Scientist: The surface in question belongs to a GrpB family protein from the Terrabacteria group. A nanobody covers a patch of charged and hydrophobic helix faces, along with nearby strands and loops.

The target sequence is: MSEIDNTHAKVPEAVGRVTTEEQLQAVTVGERKPLNGSVTIADYDPAWPELFEREAEKIRAVLGERIVLLEHVGSTSVPGLAAKPILDILLVVPSSADEAAYVSALEGAGYVLRIREPEWHEHRMLKGDNPAVNLHVFSPGSPEVERMLLFRDWIRRNESDRLVYEHTKRELARKTWKYTQNYADAKTLVVEEILARAVKEA

The starting nanobody is: QVQLVESGGGLVQPGGSLRLSCAASGFIILVSEMTWVRQAPGKGPEWIAVINILGSYNRTDSTKGRFTISRDNAKNTLYLQMTSLKPEDTALYYCAKIPSLFDPFDYRGPGTQVTVSS

Predicted starting complex, target first:
């Protein structure tokens, strides 16, 4: 039993992610663009780790000691795995709610704040361009950080589940999706089954 | 399709106890972040407790340690153990799946009514 009582901790003030067009408008910074076509999956590109390292160098240069954790995550971080050619980068700073500490610096490195979700773990997401990057920013201790790293590390070492995940992504990419939620729902149970195996082996 | 169904509410006298259940289907609670929320008449929603993928949990100070969140991963069911109930605990209680980066949408159940009255 891993349940732990922490009676002096505060309940998170933010709940929920965007679920409707109105909610998407509420969390999007700047111009919002709909998903209006097919999802494209590319074969694994061995340049992706090198692109990550170049982006990480830029981020370290502007943030320095403000970085608590900086990791390549998502499918492009897994050798041999076909993926959308968008780098997912996980950045942990001392407080993601303190935008003044990092957003302006990251804008100097070519990133643009696109998502502000104060009600969900104080999440921020900045977009990079050329290469395409989703830069996710959290505070320390976010369970989403642990979840993303567990999934990445498992898929890196488990060929069977890597192939299941790749097959699922390619099958779903052959379809046209009206809403991103429909694509996410179709993928979510497979991801959760993989995570459940990873948790049990840990 | 994701569903959450709460049960175990009802009328209870002050000082009593209840255990609320939230049966989940269409997703796996072992690897999800789950929460209980209550809403009293004329008030906004209030978070009660949250449990994460590692089984650690936090709970609101406002219940002064009387409520405990837990789960049974084999039954895919979330619980709220409530003790020393007071009239001010009267509310609609519902469970929710907190989004992740893989699934950005929140899901909530319809709730179960808890009424604490003499």
């Amino acid at each position: 039993m891993s349940e732990i009582d922490n009676t002096h901790a505060k309940v998170p003030e933010a709940v929920g992610r965007v679920t409707t067009e109105e909610q998407l408008q509420a969390v999007t910074v700047g111009e919002r663009k709909p998903l209006n076509g097919s999802v494209t999956i590319a074969d694994y590109d061995p340049a992706w780790p090198e692109l990550f390292e170049r982006e990480a160098e830029k981020i370290r240069a502007v943030l320095g000691e403000r970085i608590v954790l900086l990791e390549h995550v998502g499918s492009t971080s897994v050798p041999g795995l076909a993926a959308k050619p968008i780098l997912d980068i996980l950045l942990v700073v001392p407080s993601s709610a303190d935008e003044a500490a990092y957003v302006s610096a990251l804008e100097g490195a070519g990133y643009v704040l696109r998502i502000r979700e104060p009600e969900w773990h104080e999440h921020r997401m900045l977009k990079g361009d050329n290469p395409a990057v989703n830069l996710h920013v959290f505070s320390p201790g976010s369970p989403e950080v642990e979840r993303m790293l567990l999934f990445r590390d498992w898929i890196r070492r488990n060929e069977s589940d890597r192939l299941v995940y790749e097959h699922t992504k390619r099958e779903l990419a052959r379809k046209t999706w009206k809403y991103t939620q429909n694509y996410a729902d179709a993928k979510t149970l497979v991801v959760e089954e993989i995570l459940a195996r990873a948790v049990k082996e840990a | 399709q994701v569903q959450l169904v709460e049960s175990g509410g009802g009328l209870v006298q002050p000082g009593g106890s209840l255990r609320l259940s939230c049966a989940a289907s269409g997703f796996i609670i072992l690897v999800s972040e789950m929460t209980w929320v209550r809403q009293a008449p004329g008030k906004g929603p209030e978070w009660i407790a949250v449990i994460n993928i590692l089984g650690s949990y936090n709970r609101t100070d406002s219940t002064k340690g009387r409520f405990t969140i837990s789960r049974d991963n084999a039954k895919n069911t979330l619980y709220l153990q409530m003790t020393s109930l007071k009239p001010e605990d009267t509310a609609l209680y519902y469970c929710a799946k907190i989004p992740s980066l893989f699934d950005p949408f929140d899901y909530r159940g319809p709730g179960t009514q808890v009424t604490v009255s003499s």

How should I read the comparisons?

Colleague: The structures and binding outcomes are all predictions about the interface, and no experiment supports them. Each variant is made from the incumbent, the best design so far, and compared with it. Numbering is sequential along each chain, with no antibody scheme.

Scientist: What does Y107H in CDR3 do?

Colleague: It is predicted to be harmless, and the incumbent stays. Tyr107 hydrogen-bonds to target Asp185, whereas histidine only grazes that residue and Gln181. The bond appears to be dispensable.

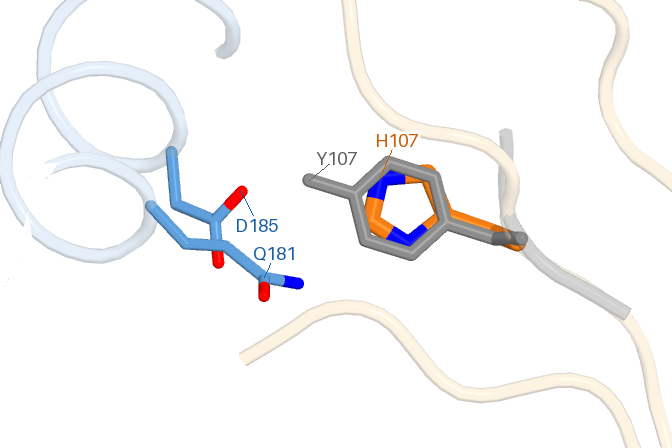
Y107H beside target Gln181 and Asp185, with the old side chain gray, the new one orange and target residues blue. Dashes in these pictures mark polar contacts in a single prediction; some don't hold up in repeat predictions, and the text doesn't count them.

Scientist: And V50R in CDR2?

Colleague: Computed binding goes down. Val50 rests against target Pro12, while arginine hardly reaches target His121, and the nanobody shifts. A long, charged side chain probably fits poorly where a small hydrophobic one sits.

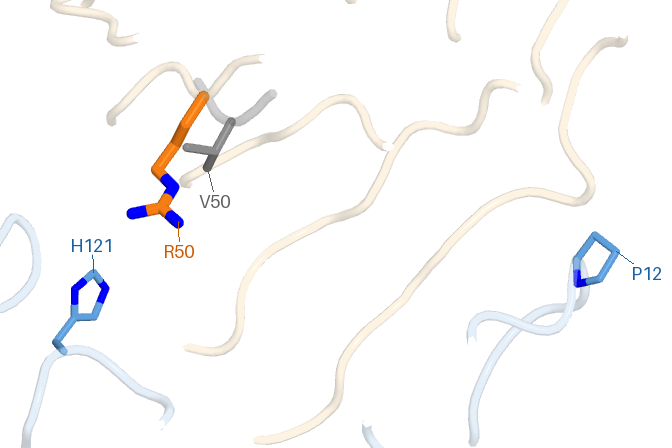
V50R with target Pro12 and His121.

Scientist: How about I29V and S32N in CDR1, together with F105R in CDR3?

Colleague: That variant outperforms in silico and becomes the incumbent. Asn32 hydrogen-bonds to target Glu192, which serine only brushes, plausibly because the amide reaches farther. Arg105 trades phenylalanine's packing on target Thr19 for faint contact with Thr19 and Thr188. Position 29 has no consistent partner either way. Some contacts disappear, including binder Lys97's salt bridge to target Glu192, and no single mutation can take the credit.

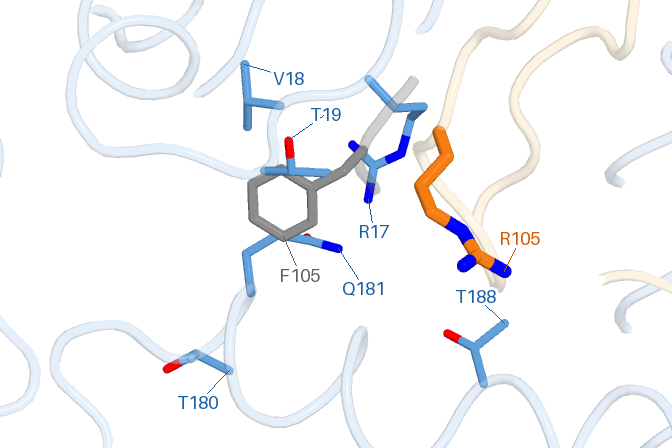
F105R among target residues including Thr19, Thr180 and Thr188.

Scientist: What happens with P99F, S100I and D103Q, all in CDR3?

Colleague: Predicted affinity falls sharply. Phe99 loses proline's packing and backbone hydrogen bond with target Trp120. Position 100 moves from target Arg147 to Trp120, and position 103 leaves target Thr188. The nanobody repositions, and its Leu101 loses both packing on target Trp120 and a backbone bond to Glu144. The loop seems unseated, though the blame cannot be divided.

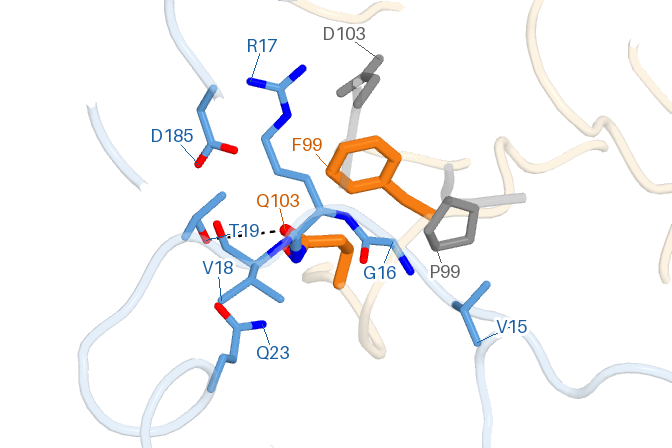
P99F and D103Q near target residues including Gly16, Arg17, Thr19 and Asp185.

Scientist: How does I28N in CDR1 fare?

Colleague: It ranks lower. Asparagine keeps the backbone hydrogen bond and packing with target Glu192 but loses contact with Glu193. A polar amide may be a poorer partner than isoleucine for the carbon stems of these glutamates.

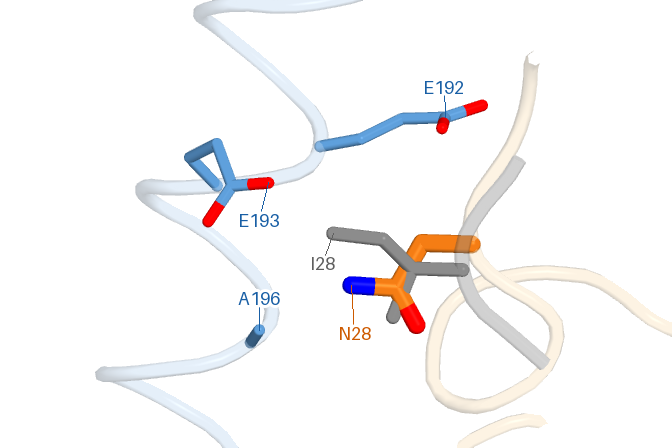
I28N with target Glu192, Glu193 and Ala196.

Scientist: And L101K in CDR3?

Colleague: It is predicted to be harmful. Leu101 nestles against target Trp120, His136 and Met148. Lysine retains the latter two and the backbone bond to target Glu144, but loses Trp120, while binder Ser100 leaves target Arg147. Placing a charge among these aromatic and hydrophobic groups is probably costly.

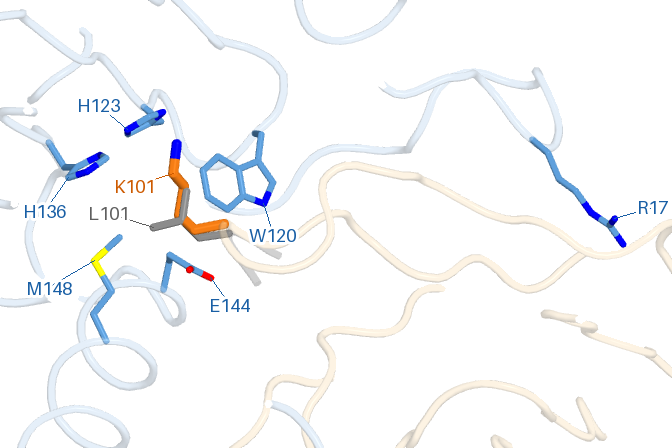
L101K amid target residues including Trp120, His136, Glu144 and Met148.

Scientist: What about P99G in the same loop?

Colleague: Predicted affinity rises, making this the incumbent. Glycine gives up proline's packing on target Trp120 but preserves the backbone hydrogen bond. Binder Lys97 regains its salt bridge to target Glu192, and binder Asp103 no longer sits near that like charge. Binder Leu101 and Phe102 add packing on target Glu144 and Met148, respectively. Glycine's flexibility may let its neighbours settle better.

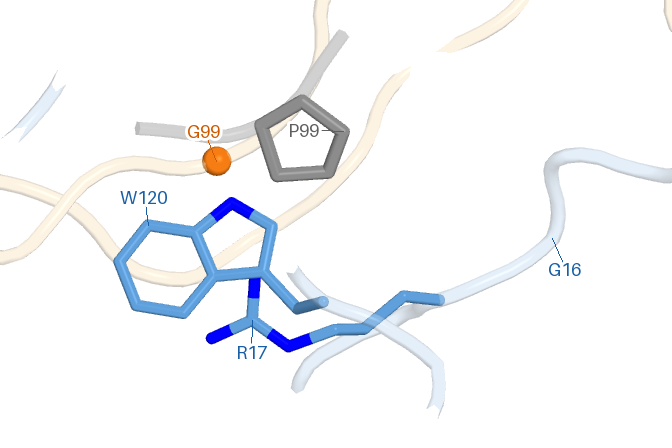
P99G with target Gly16, Arg17 and Trp120.

Scientist: Suppose F27I and I28V in CDR1 come with Y57W in CDR2?

Colleague: Computed binding is about level, so the incumbent stands. Position 27 stays marginal. Val28 holds the backbone bond and packing with target Glu192 but lets go of Glu193 and Ala196. Trp57 loses tyrosine's packing on the target's N-terminus and its backbone bond to Ile4, while binder Asn58 gains a bond to that backbone. Losses and gains may offset each other.

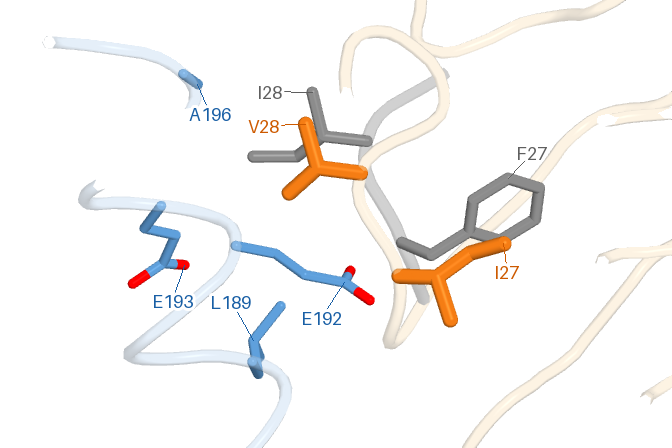
I28V and F27I with target Leu189, Glu192, Glu193 and Ala196.

Scientist: What does I28K do?

Colleague: It underperforms in silico. Lysine forms a salt bridge with target Glu193 and keeps both the backbone bond to Glu192 and contact with Ala196. However, isoleucine's packing on both glutamates is gone. A complementary charge apparently cannot replace that nonpolar fit.

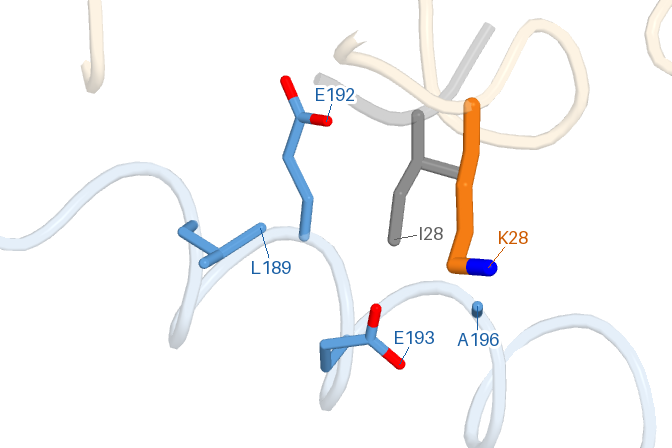
I28K beside target Leu189, Glu192, Glu193 and Ala196.

Scientist: And S56P in CDR2?

Colleague: It is predicted to be helpful and joins the incumbent. Ser56 lies against target Ile4, while proline has no lasting target contact, so the benefit looks indirect. The nanobody shifts: its Ile53 exchanges target Val199 for Glu146, and its Leu54 gains target Pro143. Proline's restricted backbone may favor this arrangement of the loop.

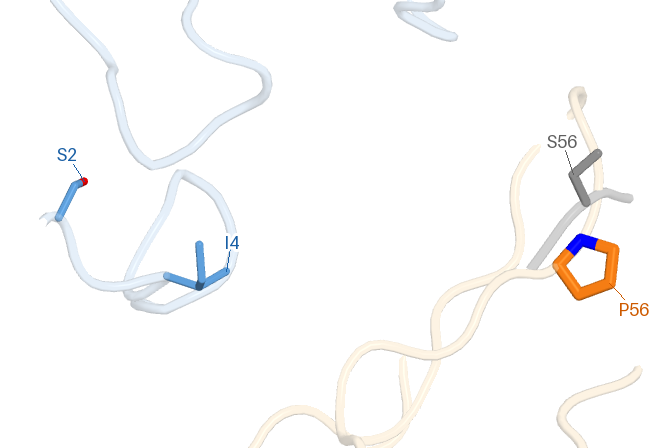
S56P with target Ser2 and Ile4.

Scientist: How does I28W compare?

Colleague: Computed binding goes down. Tryptophan still covers target Glu192, Glu193 and Ala196, but the backbone hydrogen bond to Glu192 disappears. The nanobody moves, and its framework Trp47 loses target Val11. The bulky ring may push the backbone out of bonding position.

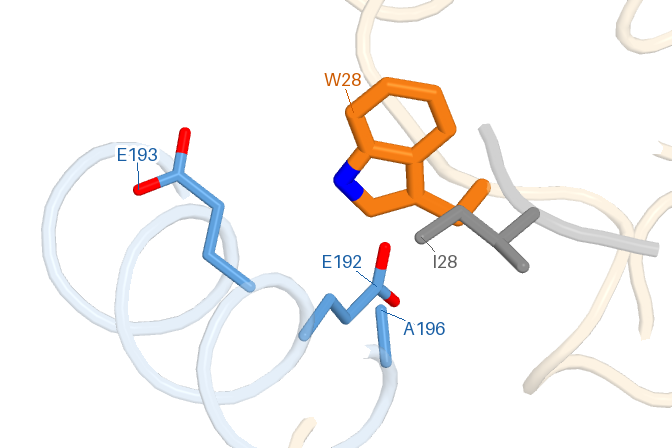
I28W with target Glu192, Glu193 and Ala196.

Scientist: What about L30Y, also in CDR1?

Colleague: It ranks about the same and is not carried forward. Tyrosine keeps leucine's contact with target Val199 and adds Ala196, but binder Ile28 loses that alanine as the pose changes. This looks like a contact passing between neighbours.

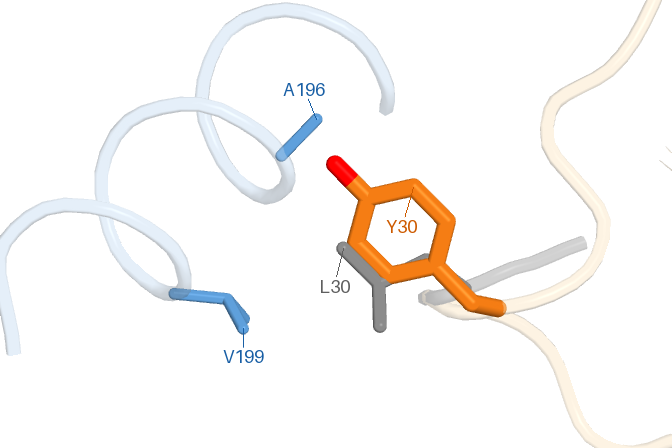
L30Y with target Ala196 and Val199.

Scientist: And I53L in CDR2?

Colleague: Predicted affinity holds steady, leaving the incumbent in place. Leucine stays against target Arg147 but loses Glu146, while binder Tyr107 and Pro110 pick up target Gly16 and Val15. Either isomer seems able to lie along the arginine.

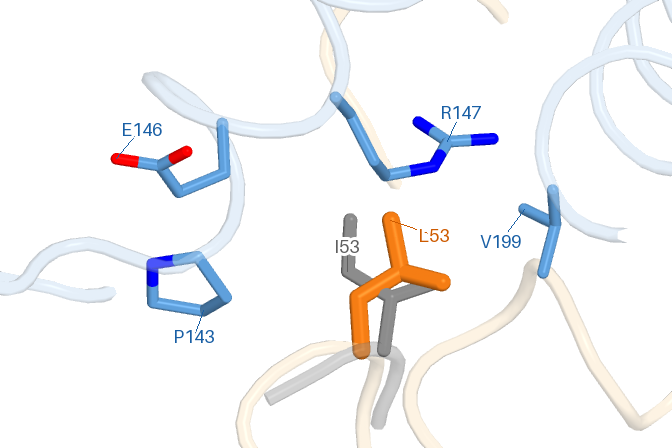
I53L with target Pro143, Glu146, Arg147 and Val199.

Scientist: What comes of D103Y in CDR3?

Colleague: The mutation is predicted to be harmful. Tyrosine replaces a like-charge encounter with target Asp185 by a hydrogen bond and keeps packing on Thr188, so the local contacts don't explain the result. The cost may lie elsewhere: the nanobody shifts, and its Ile28, Leu30 and Leu101 lose target Ala196, Val199 and His123, respectively.

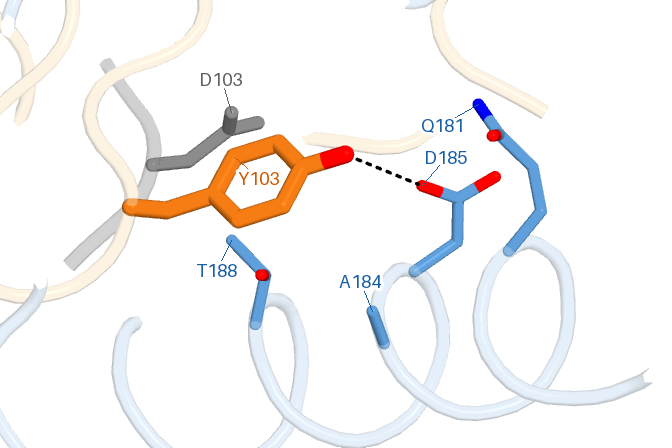
D103Y with target Gln181, Ala184, Asp185 and Thr188.

Scientist: What if G99P puts the proline back?

Colleague: Predicted affinity falls. Packing on target Trp120 returns alongside the backbone bond, but the pose changes and binder Leu101 loses target His123 and Glu144. Target Glu192 also loses its salt bridge with binder Lys97 and again lies near binder Asp103. This largely mirrors P99G, supporting the idea that backbone freedom matters more here than side-chain contact.

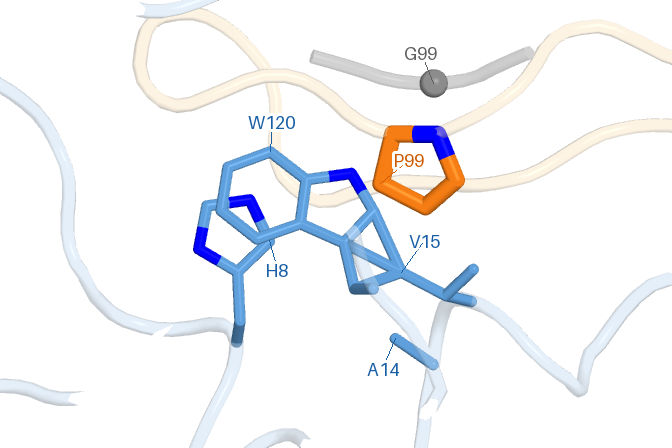
G99P with target His8, Ala14, Val15 and Trp120.

Scientist: How about F27L in CDR1?

Colleague: It is predicted to be harmless, and the incumbent remains. Both side chains only skim target Leu189 and Glu192, suggesting that the ring contributes little. The pose adjusts and binder Glu33 gains a hydrogen bond to target Trp120, without evident benefit.

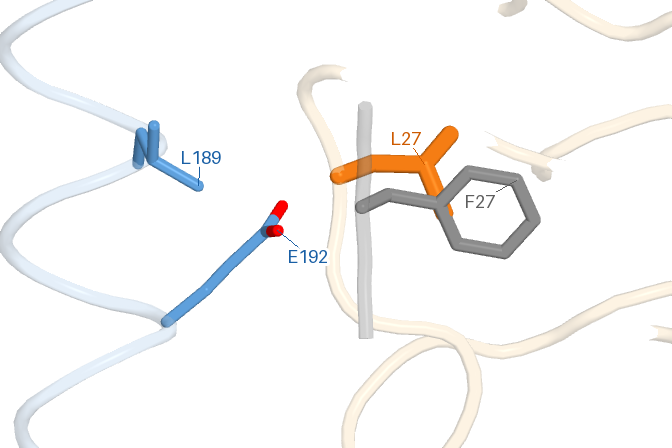
F27L with target Leu189 and Glu192.

Scientist: And I28H in CDR1 with D103Q and R105E in CDR3?

Colleague: The combination ranks lower. His28 keeps the backbone bond and glutamate contacts but loses target Ala196. Gln103 stays on target Thr188 and removes a like charge near Asp185. Glu105, however, forfeits the salt bridge that Arg105 makes with that aspartate in the incumbent. Binder Leu101 also loses target Phe138, and binder Phe102 loses target Phe151 and Val191. Charge reversal may contribute, but its effect is not isolated.

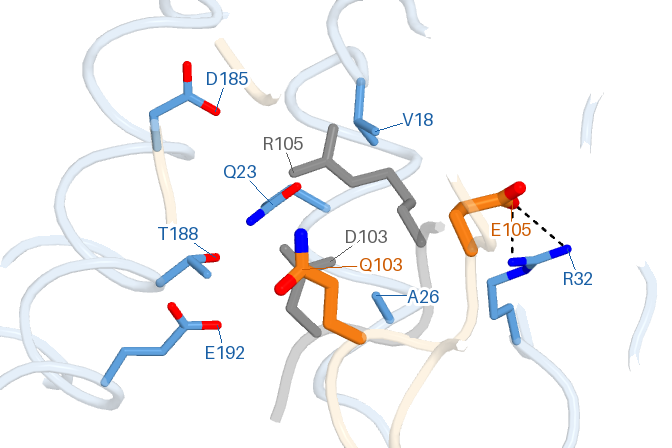
R105E and D103Q near target residues including Val18, Asp185, Thr188 and Glu192.

Scientist: Which design comes out best overall?

Colleague: The one carrying I29V, S32N, S56P, P99G and F105R. It ranks far higher in silico than the starting nanobody, and its interface is predicted with confidence.

Its sequence is: QVQLVESGGGLVQPGGSLRLSCAASGFIVLVNEMTWVRQAPGKGPEWIAVINILGPYNRTDSTKGRFTISRDNAKNTLYLQMTSLKPEDTALYYCAKIGSLFDPRDYRGPGTQVTVSS

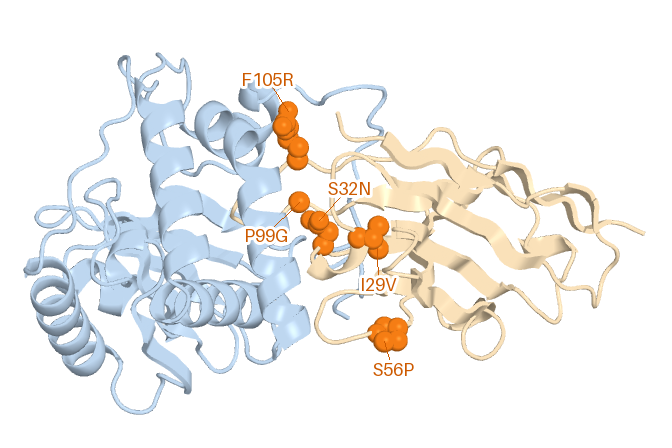
The whole final complex, with the target pale blue, the binder pale orange and side chains that differ from the start as orange spheres.

Scientist: So what does this target want from a binder?

Colleague: The predictions favor a hydrophobic CDR3 tip, with Leu101 among target Trp120, His123, His136, Phe138 and Met148, and Phe102 against target Met148, Phe151 and Val191. They prefer glycine at binder position 99 and proline at 56, apparently for how each seats its loop. In CDR2, aliphatic residues at 53 and 54 cover target Pro143, Glu146 and Arg147.

Target Glu192 is a hub, engaging binder Asn32, Lys97 and the backbone of Ile28, with binder Val31 packed alongside. Position 28 seems to need a compact, branched hydrophobic side chain: isoleucine, or perhaps valine, which is tolerated in combination. Binder Arg105 pairs with target Asp185, though its individual worth, like that of Asn32, is untested. Binder positions 27, 30, 53 and 107 tolerate the substitutions tried.

The predictions disfavor polar, charged or bulky residues at binder position 28, arginine at 50, lysine at 101 and tyrosine at 103. They also argue against adding a hydrogen bond or salt bridge at the expense of existing packing.